The target was the bacillithiol system redox-active protein YtxJ from Chloroflexota: MGALDFENLTELADLDHLFERSREQDVVLFLHDYWCPISSRAYEEMALVEGEIALIDVATGRDLTQTIATRTGVKHESPQVLILRDAQARWVASHGSITQQAVGEAMATP

The starting design was a 74-residue minibinder: NHIDKIRIEIGHEPWDPGDKELLYFAKGKVLDKYDNTLKIFVGYSENPKISDKQVFEMLMDKAWNEYLRRVLFQ

The predicted pose of the binder on its target:
């Protein structure tokens, strides 16, 4: 059974708030493509991760994914997980590297 | 919008470029007569012997149930 607390992020203003929140506590962004089987597996893995995760649908949130790539300097990929700290990406995983264990360990790193 | 057709793809792909491990999938789009996507569904399996059949059956059940809802209840 997975986590039930994906926050579906659709607005740039909400993304701005999350970048600012990352100055107080880590923020986890999950860029997901609902049409992609690799992303569907990543989704199942992320659903098992404890904690708050902001989900961005890459098909409808192109402005969000472009903004994330621009602000962090991380090349956009999907699926992709970024952990933000102080408005920067301190950890990134893409495609098959997105596992419950890898993300959970990364989120626990001080 | 009213369902016109369901387009289904079945295949496999490596998890990352160069990986030997494969993901097996069945995925579909429910489309209206203008090819607007009304709903998508994706299933996958890492075990081609059992899970591919189960994934395919699940996807076909979803597609059939969506079609029946259009015909019978809308």

The site on the target comprised a loop bearing Y34, W35 and C36, a helix presenting P37, I38, S40, R41 and E44, and a separate stretch from S94 to S97. All structures and binding effects described here were computed, and none was measured. Each variant was compared with its parent sequence, the best design up to that point.

The first variant, E13K/F25I, reversed a charge on the binder's first strand and removed an aromatic ring from its second. Neither original residue had assignable contacts, because the starting design could not be placed reliably on the target. Predicted binding after E13K/F25I was reduced. The variant also lacked a dependable pose, so no contact explained the loss.

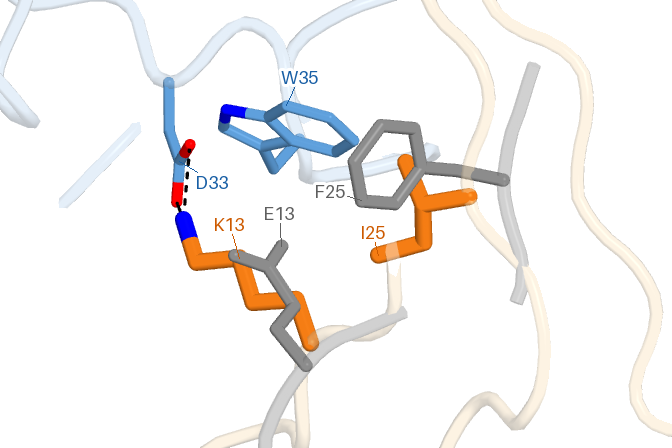
E13K/F25I near target D33 and W35, with the parent laid onto the variant's pose, old side chains in gray, new ones in orange and target residues in blue. These views use one predicted model apiece and draw its polar contacts as dashes; the description keeps to bonds found in a majority of the models.

P14L replaced a first-strand proline, likewise without known partners, with a larger, more flexible leucine. Predicted affinity was compromised. The binder's placement remained uncertain, leaving the cause open, and the starting sequence was retained.

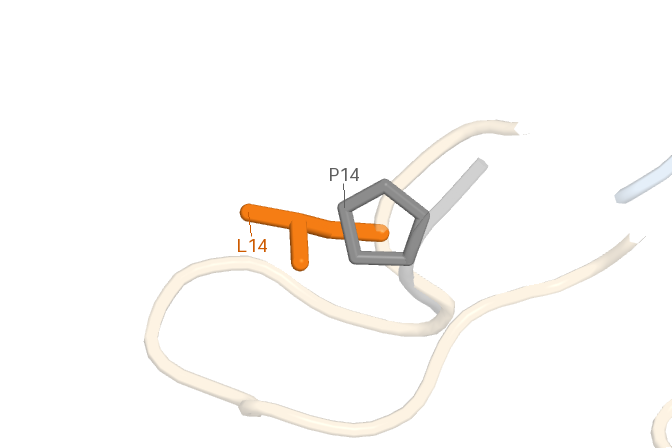
The P14L change, with no target residue near enough to be drawn.

W15I/K27R put a smaller hydrophobic residue in the loop after the first strand and exchanged lysine for arginine on the second. Neither old residue had defined contacts. With these changes, the modelled association improved greatly, and a credible complex appeared. Binder R27 hydrogen-bonded to the backbone of target W35 and lay against W35 and P37, while binder I15 only grazed target I38, R41, H95 and G96. Arginine's flat guanidinium group can both donate hydrogen bonds and rest against rings, which may have suited this site, although neither change was tested alone. This variant became the parent sequence.

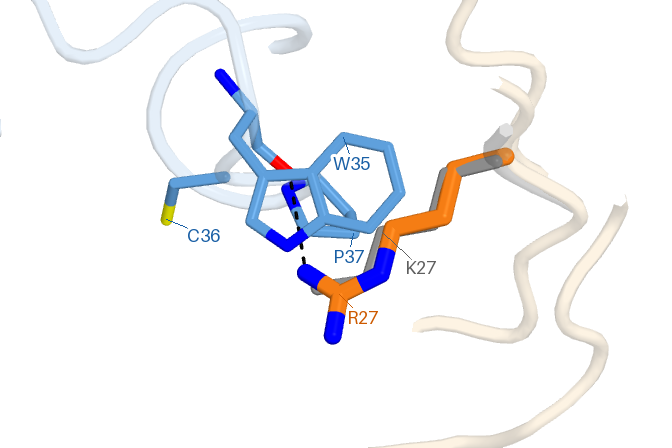
K27R beside target W35, C36 and P37.

E13K, now made alone, reversed the charge of a glutamate that rested against target I38. The change was predicted to hurt binding severely, and the complex lost its defined arrangement. I38 lies near the start of a helix, where exposed backbone amides tend to favor a negative charge, so lysine was plausibly a poor match.

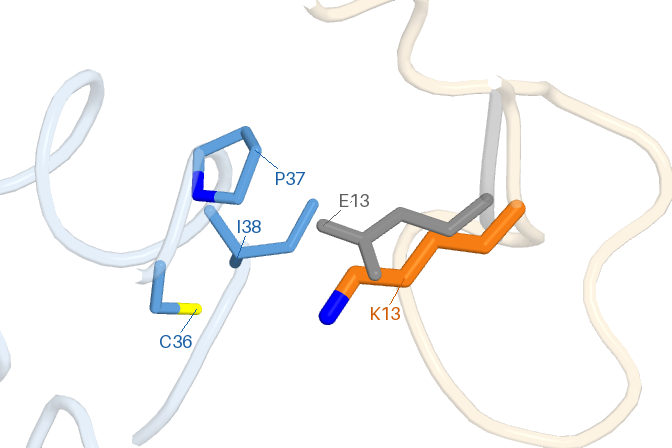
E13K laid onto the parent's pose, near target C36, P37 and I38.

F25I altered the second-strand phenylalanine that met target P37. The computed strength of binding shrank sharply, and no reliable pose remained. Proline packs well against an aromatic face, which the shorter, branched isoleucine probably could not imitate.

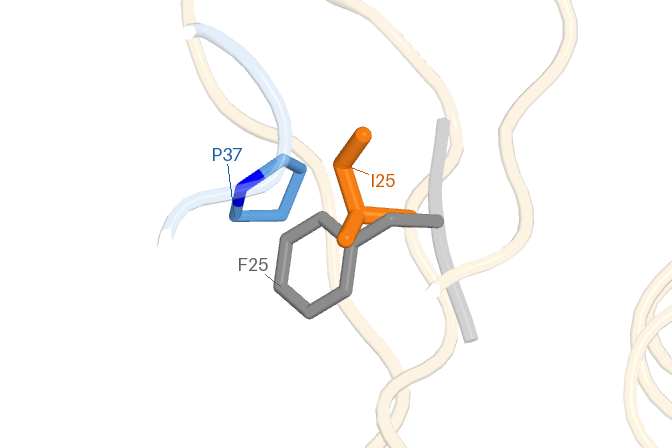
F25I laid onto the parent's pose, opposite target P37.

L23K introduced a charge at a second-strand leucine that touched target P37, I38 and R41. Modelled with the target, the variant was a much weaker binder, with no settled orientation. The likely costs were burying a charge against nonpolar side chains and bringing it close to the positive R41.

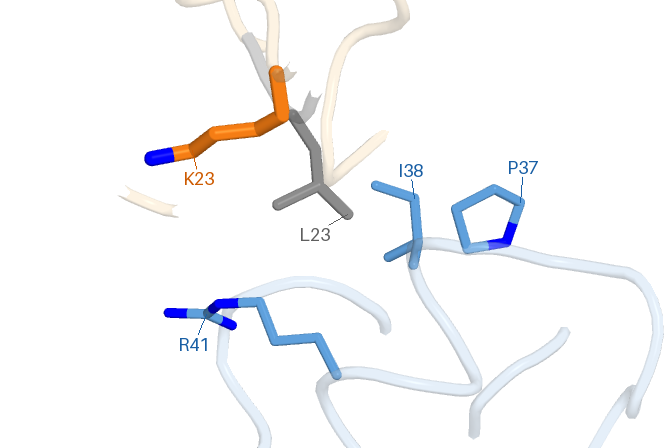
L23K laid onto the parent's pose, with target P37, I38 and R41.

R27E substituted glutamate for the arginine that contacted target W35 and P37 and bonded to the W35 backbone. Predicted binding afterwards was greatly reduced, and the binder could no longer be positioned with confidence. Glutamate is shorter and cannot ordinarily donate a hydrogen bond to a backbone carbonyl, so both of arginine's roles were probably lost.

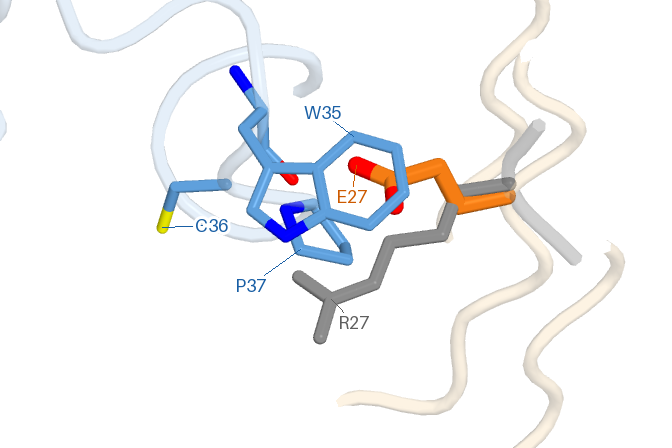
R27E laid onto the parent's pose, beside target W35, C36 and P37.

E9Q/F25V neutralized a first-strand glutamate lying against target W35 and shortened the residue facing target P37. Expected affinity was badly compromised, and no trustworthy complex emerged. Given the result for F25I, loss of the ring could have sufficed, leaving the effect of glutamine unknown.

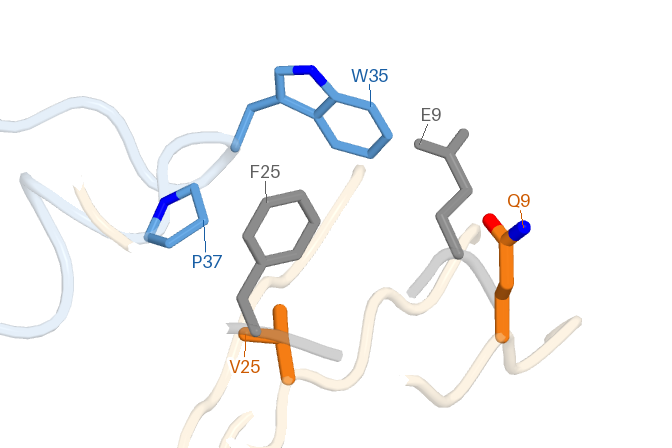
E9Q/F25V with target W35 and P37.

E9M/F25M placed methionine at the same two positions, which had met target W35 and P37 respectively. With this pair, the modelled association deteriorated markedly and the pose became uncertain. Flexible hydrophobic bulk was apparently no substitute for the phenylalanine ring, though the change at binder position 9 may have contributed.

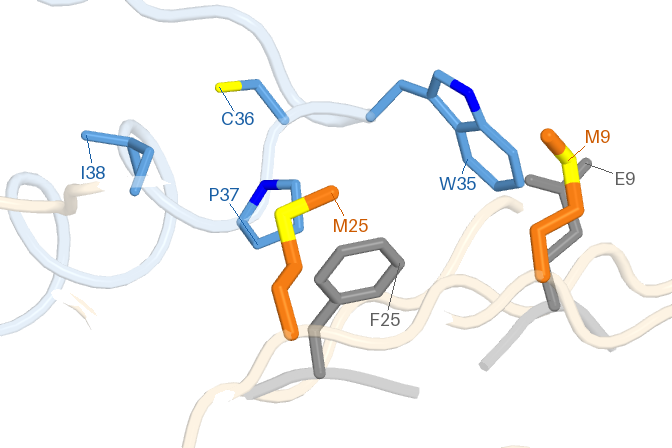
E9M/F25M laid onto the parent's pose, near target W35, C36, P37 and I38.

D16N removed the charge from a binder loop residue that hydrogen-bonded to the backbone of target G96. In the prediction, this helped binding. Asparagine kept a bond to that backbone, and the neighboring binder residue I15 gained a main-chain hydrogen bond with G96. A neutral amide, able both to donate and to accept, may have let the two loops settle closer together. D16N was carried into the parent sequence.

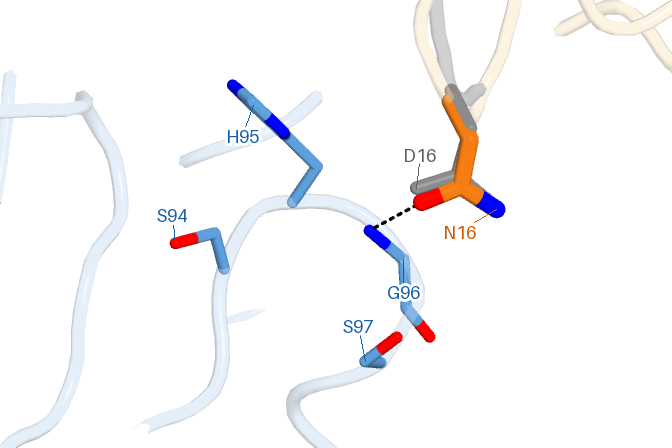
D16N beside target S94, H95, G96 and S97.

R27W/R69A replaced two binder arginines, one engaging target W35 and P37, the other on the second helix with no persistent target contact. The predicted strength of binding fell steeply, and the interface became ill defined. Tryptophan offered a broad flat surface but probably could not reproduce arginine's bond to the W35 backbone. An indirect effect of R69A could not be excluded.

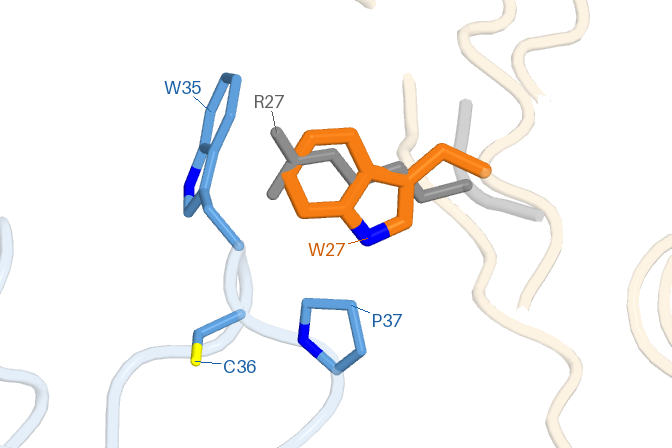
R27W with target W35, C36 and P37.

I15A/Y44D trimmed the loop residue that touched target I38 and bonded to G96, and replaced a third-strand tyrosine that lay across target S40, R41 and E44 and hydrogen-bonded to E44. The modelled variant was a far weaker binder, without a secure placement. Aspartate removed the ring and would have set a negative charge near target E44, a plausible penalty that could not be separated from that of the smaller loop residue.

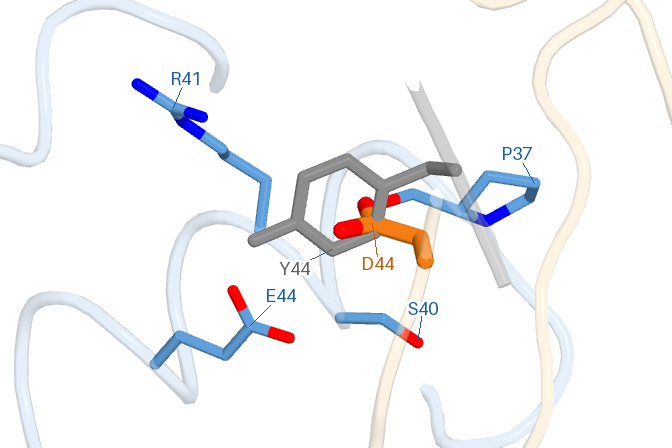
Y44D near target P37, S40, R41 and E44.

R27F/R69S exchanged the arginine bonded to target W35 for phenylalanine, and the helical arginine, which had no steady partner, for serine. Computed binding was greatly reduced, and no contacts could be assigned. Phenylalanine has no side-chain donor, so the result again suggested that flatness alone was insufficient at binder position 27, although the second change clouded the comparison.

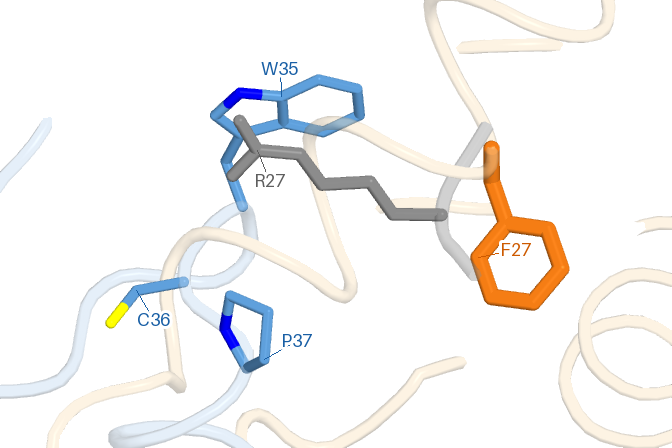
R27F laid onto the parent's pose, beside target W35, C36 and P37.

I15R/R27V put arginine at the loop position next to target I38 and G96, and valine at the position engaging target W35 and P37. Predicted affinity was severely compromised, with no convincing pose. Valine lacks arginine's reach and donors, while the new arginine may have been repelled by target R41. Either could have accounted for the loss.

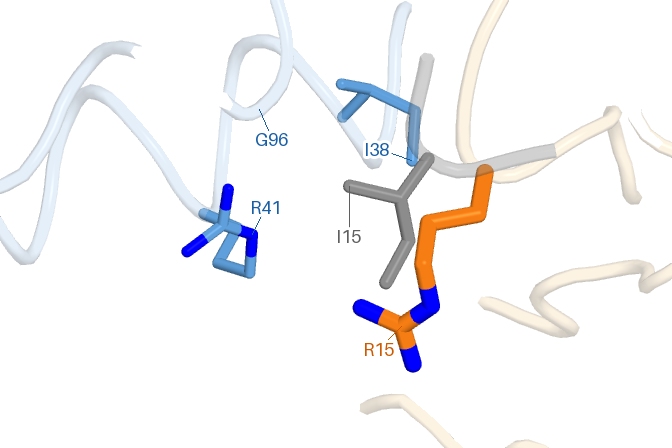
I15R near target I38, R41 and G96.

V42H/Y44K changed two third-strand residues, a valine nestled against target W35, P37 and S40 and the tyrosine covering target S40, R41 and E44. With both changes, the computed association deteriorated greatly and the binding geometry was unresolved. Lysine might in principle have paired with target E44, but the two polar replacements probably sacrificed more packing than they could repay.

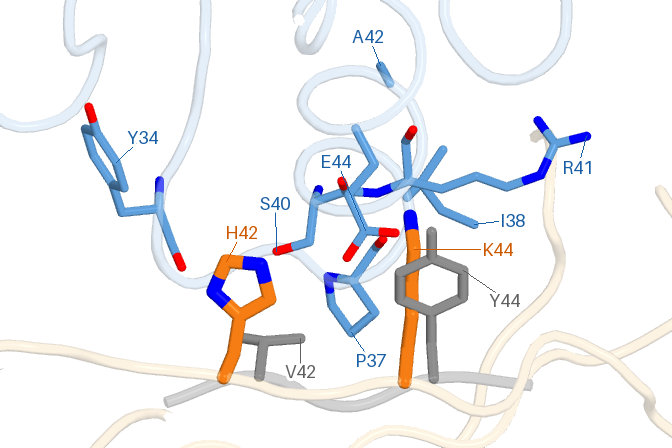
V42H/Y44K laid onto the parent's pose, with target residues including P37, S40, R41 and E44.

E9Y/V42L enlarged two binder residues that touched target W35, the valine also meeting P37 and S40. The pair was predicted to hurt binding badly. Binder Y9 still lay against W35, whereas L42 kept P37 and S40 but lost W35. Compact valine may have fitted this corner better than leucine, though tyrosine's share of the loss was unknown.

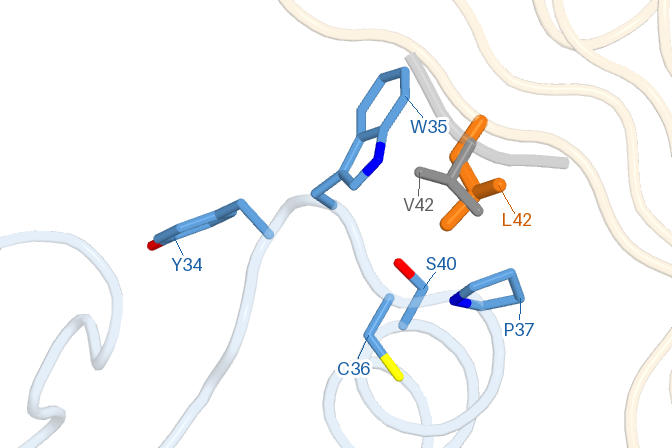
V42L among target Y34, W35, C36, P37 and S40.

G43V/Y44F added a side chain to a third-strand glycine with no lasting target contact and removed the tyrosine hydroxyl next door, at the residue hydrogen-bonded to target E44. The predicted strength of binding grew substantially. Binder F44 still covered target S40, R41 and E44, now without the hydrogen bond, and V43 made no steady contact, so the contacts did not explain the gain. Valine favors strands far more than glycine does and may have steadied the sheet, while phenylalanine may have been easier to bury. Both changes entered the parent sequence, their contributions unresolved.

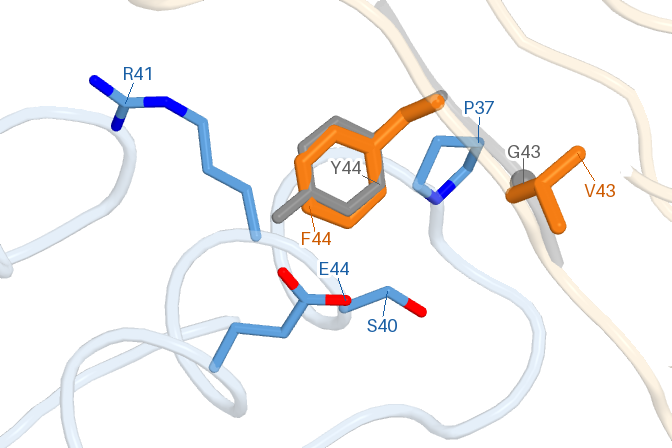
G43V/Y44F with target P37, S40, R41 and E44.

I15F enlarged the loop residue whose only contact in this parent was its main-chain bond with target G96. Modelled in the complex, the variant was a weaker binder. Yet F15 kept that bond and reached target R41, while binder E13 gained contact with target P37 and a hydrogen bond to the I38 backbone. These additions did not explain the decline, which may have reflected strain from accommodating a bulky ring. Isoleucine was retained.

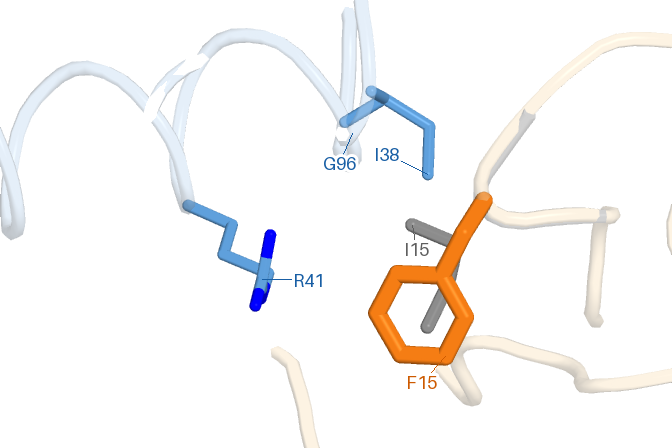
I15F beside target I38, R41 and G96.

The best design of the series carried W15I/D16N/K27R/G43V/Y44F and was predicted to bind far better than the start, in a well-defined pose: NHIDKIRIEIGHEPINPGDKELLYFARGKVLDKYDNTLKIFVVFSENPKISDKQVFEMLMDKAWNEYLRRVLFQ

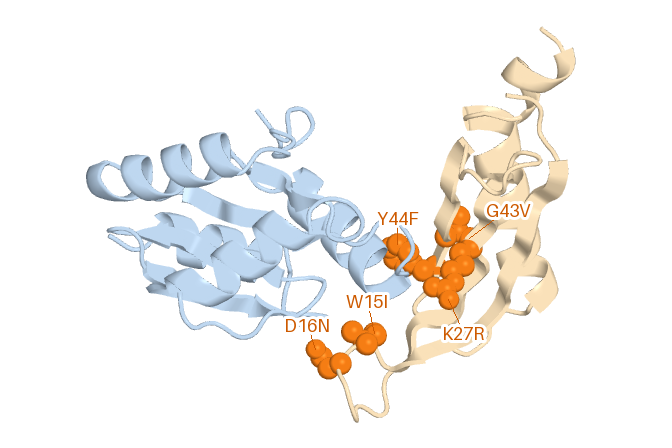
The whole final complex, with the target in pale blue, the binder in pale orange and side chains that differ from the start as orange spheres.

The predictions favored a binder whose sheet covered target W35, P37 and I38 with closely fitting side chains. On the second strand, this meant a nonpolar L23, an aromatic F25 against the proline, and R27 to combine packing with a hydrogen bond to the W35 backbone. On the third, it meant a compact V42 and a ring at position 44 across target S40, R41 and E44, best as phenylalanine accompanied by V43. Binder K29 and I40 added contacts with target W35.

Around this core, the favored design kept an acidic E13 by target I38 and paired E46 with target R41 in a salt bridge. Its loop held target G96 through the I15 backbone and a neutral N16, with P17 against target H95. The predictions disfavored lysine at binder positions 13 and 23, phenylalanine at 15, and every variant that removed the ring at 25 or 44 or replaced R27 or V42, though many of those changes came in pairs. Additional contacts alone did not ensure better predicted binding.